# Tuning a minibinder against a Halococcus ArsR family transcriptional regulator

Target, an ArsR family transcriptional regulator from Halococcus: MTAFSESVEQQRFDRLMSLSPSAKLVFVVLQNDHPLTTQEIHEETLLPPRTARYALNKLTDADIINKRVNPHEPRSQLYTPQPVAER

Starting minibinder: SEEEDLEDERNLKLAIEILNEMVGEAIKMAKGLDSEKKIELDLIMKEAKRFIKSGKLDKKELIKILRKFLVKAMKILDEDDDDEDDDDDED

A model of the two together, with the target as the first chain:
Amino acid sequence: MTAFSESVEQQRFDRLMSLSPSAKLVFVVLQNDHPLTTQEIHEETLLPPRTARYALNKLTDADIINKRVNPHEPRSQLYTPQPVAER
Amino acid sequence: SEEEDLEDERNLKLAIEILNEMVGEAIKMAKGLDSEKKIELDLIMKEAKRFIKSGKLDKKELIKILRKFLVKAMKILDEDDDDEDDDDDED
């Protein structure tokens, strides 16, 4: 019942390990505090804004985080981490 | 709240694994670097290895080490090209 989801979580972790250091940092921040906007991630990581956006795009494209529209500010996006391996 | 404590410990363990991976990447990157850049990267790698070895569960310190590592790696790899290009584009 849960064995299938564990395999997906391990695949996500493997994909995350292949990403840039900036993407890894953004993910760690999101695991600690979510949901966050792009601006909040910039503030928490101290990454340059373009670097933070690039990292978020890479994480989203790899299906490691979720992006959704902020209903109060449609041009603002909210990010949440997806589960990865527990080991 | 016990669920939150267990999740915090799991997330810290995952972040330590991420830091360990970044140390391995730095070893690969160091092969092509000059002596000064190797020394700088080696210092942050040693700091990271000491933290991993300590077994401490301090996520604030881990995030600080990850940021230090990232800043050094990006400077060494890109020599500030990405940051300078962004500034030039805004002019």

All structures and binding effects here are computed predictions that only experiments could confirm.

## 1. Leu14Ile

Problem: The starting design is our first reference. Its Leu14, in helix 1, rests against the target's Phe13 and Val84. Is Leu14Ile predicted to be an improvement or a regression?

Solution: An improvement, and it becomes the reference. Ile14 keeps both partners and adds target Glu86, while binder Glu17 now meets Phe13. Isoleucine is similarly hydrophobic but branches nearer the backbone, which may fit this patch better.

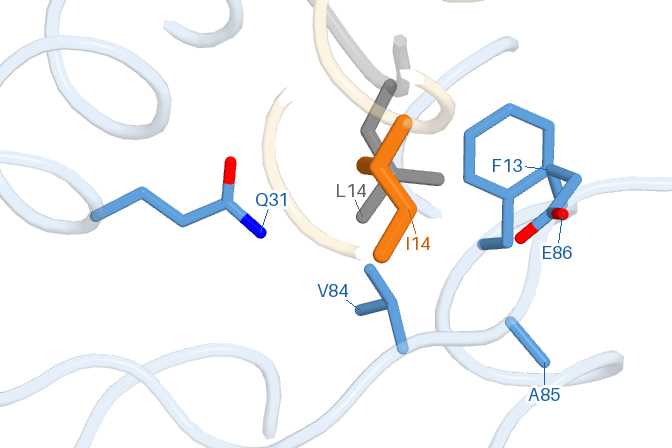
Leu14Ile near target Phe13, Val84 and Glu86, with the old side chain gray, the new one orange and target residues blue. In every panel, a dashed line is a polar contact in that particular model; the description keeps to bonds found in a majority of the models.

## 2. Met22Arg + Leu33Ala

Problem: Binder Met22, in helix 1, lies against target Pro21 and Lys24, while Leu33 sits in a loop without lasting target contact. Does Met22Arg + Leu33Ala lose or gain predicted affinity?

Solution: It loses a great deal, and no reliable bound structure emerges. A positive charge beside Lys24 is a plausible cause, though this pair cannot separate the two mutations.

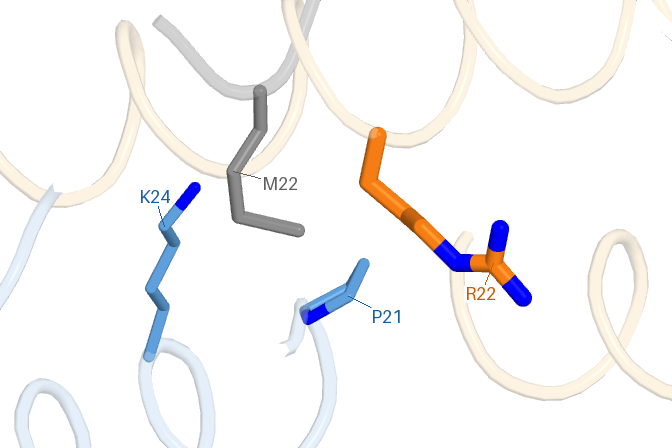
Met22Arg beside target Pro21 and Lys24.

## 3. Arg10Leu

Problem: Binder Arg10, in helix 1, forms a salt bridge with target Glu9 and a hydrogen bond to the backbone of Val84. Does predicted binding rise after Arg10Leu?

Solution: No, it falls. Leu10 makes no consistent target contact, and the binder shifts position. Leucine's side chain can form neither polar link, which probably explains the loss.

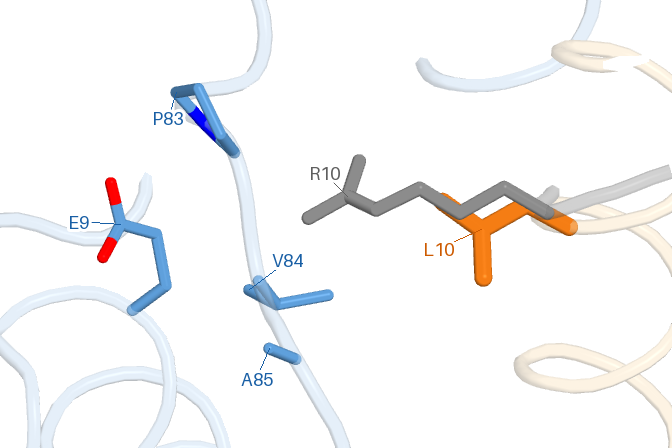
Arg10Leu near target Glu9 and Val84.

## 4. Ile14Thr + Leu66Gln

Problem: Binder Ile14 touches target Phe13, Val84 and Glu86, and Leu66, in helix 3, touches target Val28. Is modelled binding worse or better with Ile14Thr + Leu66Gln?

Solution: Worse. Thr14 keeps Phe13 and hydrogen-bonds to Glu86 but gives up Val84, while Gln66 still meets Val28. Reduced hydrophobic packing may be the cost, but either mutation could be responsible.

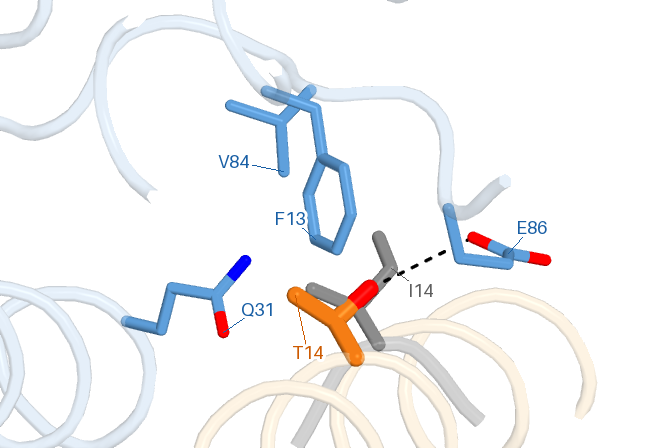
Ile14Thr among target Phe13, Val84 and Glu86.

## 5. Met22Arg

Problem: Binder Met22 nestles against target Pro21 and Lys24. Is Met22Arg alone predicted to strengthen binding?

Solution: No, it is predicted to weaken it sharply, leaving the binder's placement uncertain. This mutation is therefore damaging without Leu33Ala. Methionine can lie along proline's ring and lysine's hydrocarbon stem, whereas arginine likely brings unwelcome bulk and charge.

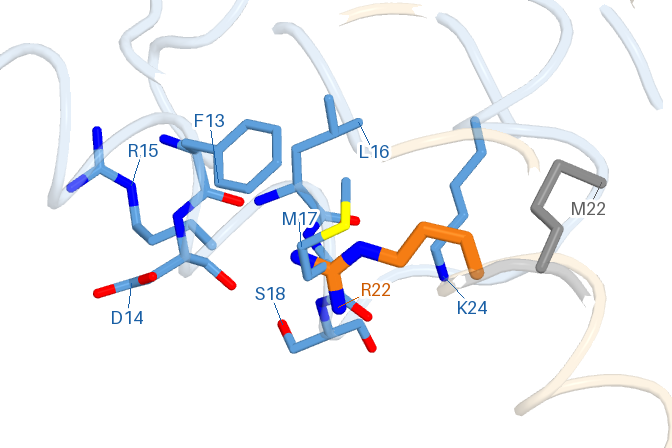
Met22Arg superposed on the reference's pose, near target Met17 and Lys24.

## 6. Ile14Arg

Problem: Binder Ile14 sits against target Phe13, Val84 and Glu86. Where does Ile14Arg stand relative to the reference in predicted binding?

Solution: Far behind, with no trustworthy docking. Arginine could in principle pair with Glu86, but the nonpolar Phe13 and Val84 seem to call for a compact hydrophobic partner.

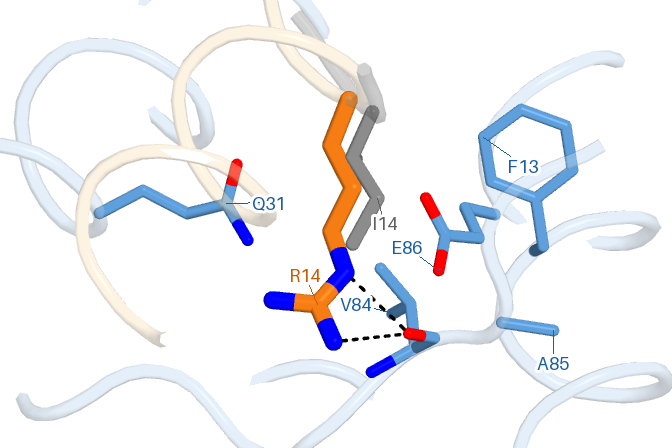
Ile14Arg near target Phe13, Val84 and Glu86.

## 7. Asn11Ser

Problem: Binder Asn11, in helix 1, leans on target Gln31 and hydrogen-bonds to it. Is Asn11Ser a predicted improvement or a regression?

Solution: Neither; it performs about on par, so Asn11 stays. The shorter serine only grazes Gln31, but binder Ile14 now reaches that residue, perhaps offsetting the lost bond.

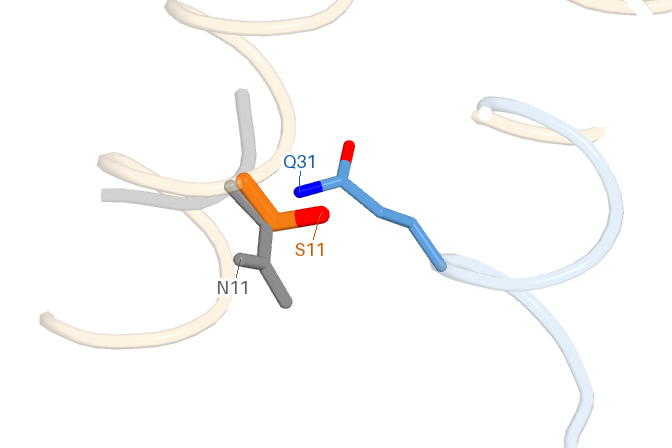
Asn11Ser beside target Gln31.

## 8. Gly55Pro

Problem: Binder Gly55 lies in a loop with no regular target contact. Does Gly55Pro lose or gain computed affinity?

Solution: Neither, to any clear degree, and the reference stands. Pro55 also stays off the target, and the loop apparently tolerates its stiffer backbone.

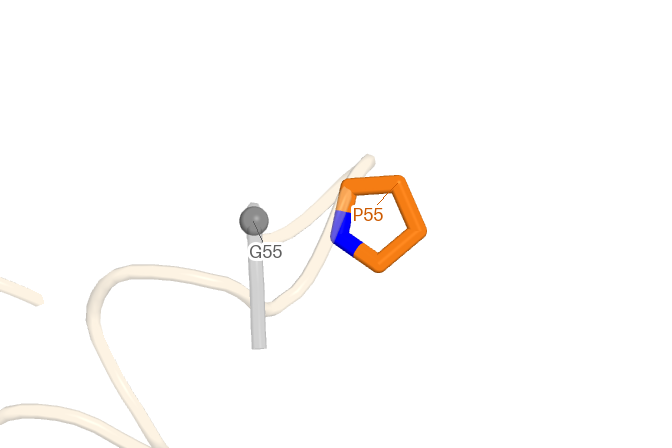
Gly55Pro with the old binder superposed on the new pose, and no target residue close enough to draw.

## 9. Arg10Ile

Problem: Binder Arg10 links to target Glu9 and the Val84 backbone. Does predicted binding rise after Arg10Ile?

Solution: No, it falls steeply, and the complex cannot be modelled with confidence. Like leucine, isoleucine offers no charge or side-chain hydrogen bond donor, suggesting that arginine's polar tip is what matters.

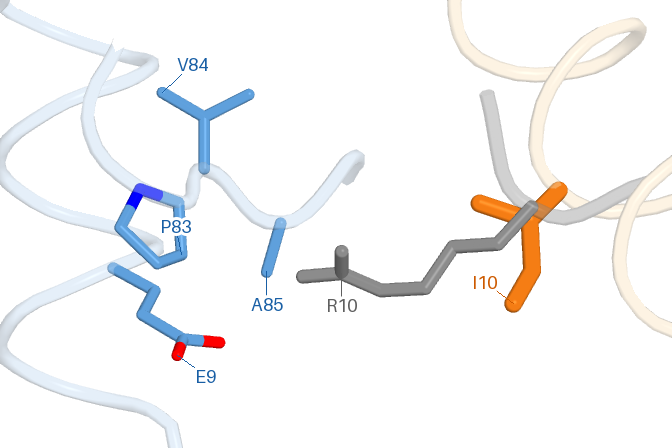
Arg10Ile superposed on the reference's pose, near target Glu9 and Val84.

## 10. Arg10Ile + Glu17Asp

Problem: In the binder's helix 1, Arg10 holds target Glu9 and Val84, while Glu17 rests on target Phe13. Is predicted binding worse or better with Arg10Ile + Glu17Asp?

Solution: Much worse, with no dependable bound arrangement. Arg10Ile does this by itself, so we learn only that shortening Glu17 fails to rescue it.

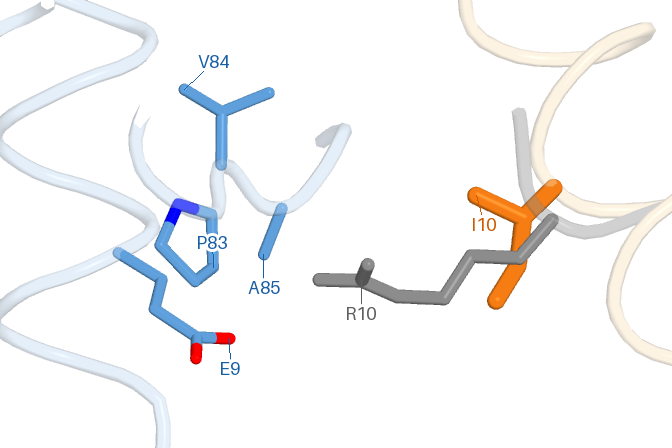
Arg10Ile from the double variant, superposed on the reference's pose by target Glu9 and Val84.

## 11. Met22Arg + Asp88Gln

Problem: Binder Met22 contacts target Pro21 and Lys24, while Asp88, in helix 4, has no stable partner on the target. Is Met22Arg + Asp88Gln expected to strengthen binding?

Solution: No, it is expected to weaken it greatly, and the binding mode is unresolved. Met22Arg alone is enough for that, masking any effect of neutralizing Asp88.

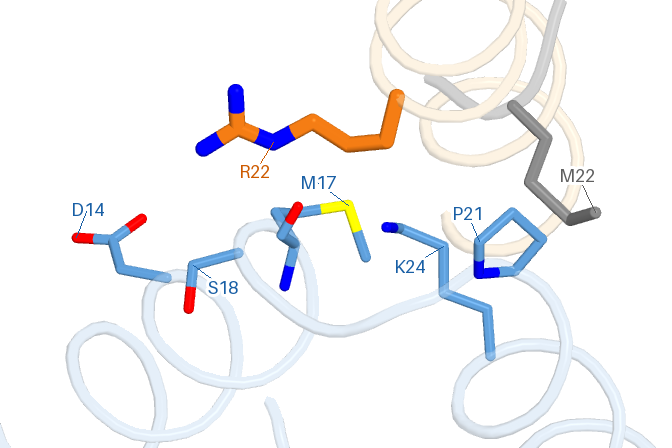
Met22Arg from the double variant, superposed on the reference's pose near target Pro21 and Lys24.

## 12. Leu70Gln + Asp78Glu

Problem: Binder Leu70, in helix 3, touches target Leu25, and Asp78 sits in a loop without sustained target contact. Where does Leu70Gln + Asp78Glu stand in predicted binding?

Solution: Ahead of the reference, so both mutations carry forward. Gln70 packs against target Pro21, Ser22, Leu25 and Leu47 and hydrogen-bonds to Ser22, while Glu78 remains unengaged. Glutamine's nonpolar stem and polar tip seem suited to this mixed surface, although neither mutation is tested alone.

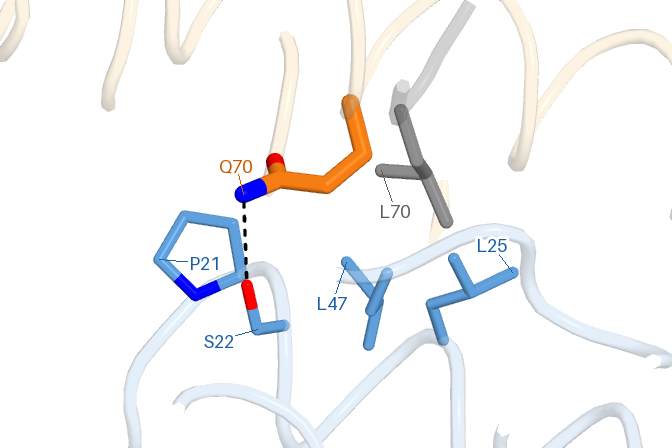
Leu70Gln among target Pro21, Ser22, Leu25 and Leu47, with the old binder superposed on the new pose.

## 13. Arg10Leu

Problem: In the updated reference, binder Arg10 still bonds to target Glu9 and the Val84 backbone. Is Arg10Leu a predicted improvement or a regression here?

Solution: A large regression, this time without a credible docked structure. The changes at positions 70 and 78 apparently cannot make up for those two polar links.

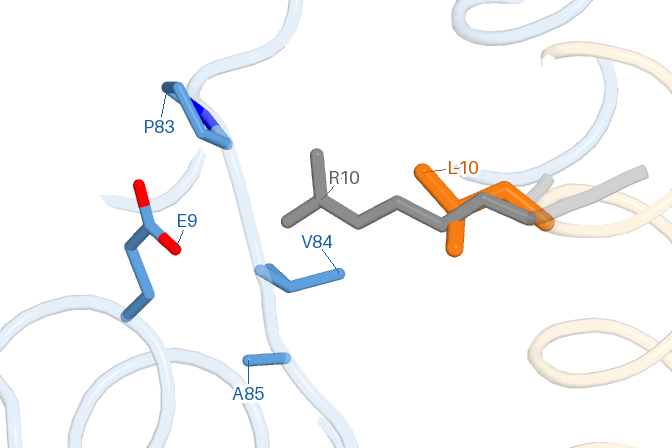
Arg10Leu superposed on the reference's pose, beside target Glu9 and Val84.

## 14. Met74Lys

Problem: Binder Met74, in helix 3, only brushes target Ser22 and Thr51. Does Met74Lys lose or gain predicted affinity?

Solution: Neither; it is roughly level, and Met74 stays. Lys74 just skims target Pro48. This position is probably peripheral enough to accept a charge.

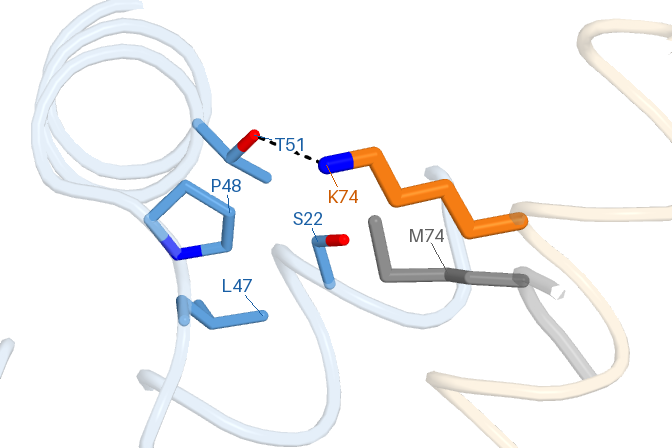
Met74Lys near target Ser22, Pro48 and Thr51.

## 15. Leu66Thr

Problem: Binder Leu66 presses on target Val28. Does modelled binding rise after Leu66Thr?

Solution: Yes, it rises substantially, and this becomes the reference. Thr66 meets target Leu25 instead, and binder Val71 picks up target Leu46. Meanwhile, binder Glu17 and Ile18 lose touch with target Phe13 and Met17, respectively. A smaller side chain may let helix 3 settle more snugly, which would fit the longer glutamine's failure to deliver a gain alongside Ile14Thr. The contacts alone do not explain the size of the effect.

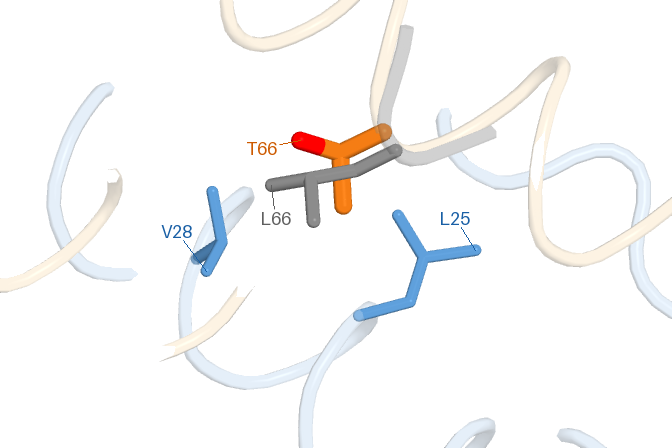
Leu66Thr beside target Leu25 and Val28.

## 16. Glu7Leu + Ile63Leu

Problem: Binder Glu7, in helix 1, makes no persistent target contact, while Ile63, in helix 3, packs against target Val28, Val29 and Asn32. Is predicted binding worse or better with Glu7Leu + Ile63Leu?

Solution: Far worse, with no convincing complex, so the reference stands. Isoleucine's shape may matter at this site, but a contribution from Glu7Leu cannot be excluded.

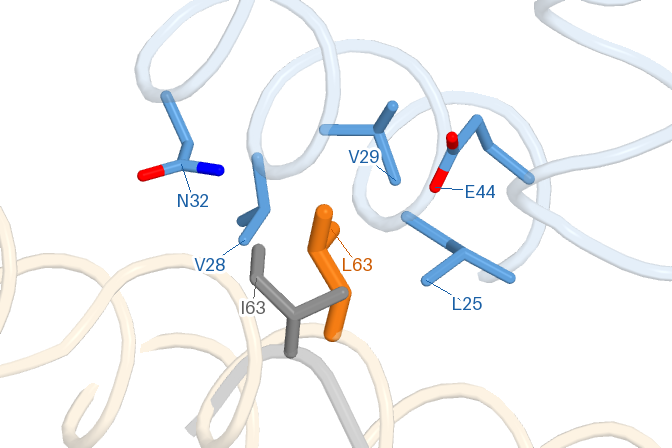
Ile63Leu superposed on the reference's pose, near target Val28, Val29 and Asn32.

## What this target wants

The best design carries Leu14Ile + Leu66Thr + Leu70Gln + Asp78Glu. It has a confidently modelled interface and is predicted to bind far better than the start.

Final sequence: SEEEDLEDERNLKIAIEILNEMVGEAIKMAKGLDSEKKIELDLIMKEAKRFIKSGKLDKKELIKITRKFQVKAMKILEEDDDDEDDDDDED

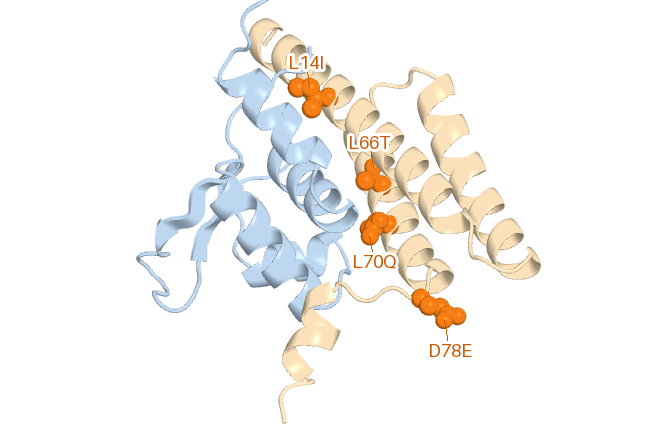
The final complex, with the target pale blue, the binder pale orange and side chains that differ from the start as orange spheres.

The predictions favor an interface carried by binder helices 1 and 3. On helix 1, they favor hydrophobic side chains: Ile14 against target Phe13 and Val84, Met22 against Pro21 and Lys24, and the unvaried Ile18 against Leu16, Lys24, Phe27 and Val28. Binder Arg10 is worth keeping too, although its polar links are not among the final model's contacts.

On helix 3, they favor a small threonine at 66 against target Leu25 and, less certainly, isoleucine at 63 and a glutamine at 70 that bonds to target Ser22. The final model also has salt bridges from binder Glu25 to target Lys24 and from binder Asp88 to target Arg50, neither tested in isolation.

Binder positions 11, 55 and 74 tolerate the substitutions tried. The predictions argue against arginine at 14 or 22, and against trading Arg10 for leucine or isoleucine.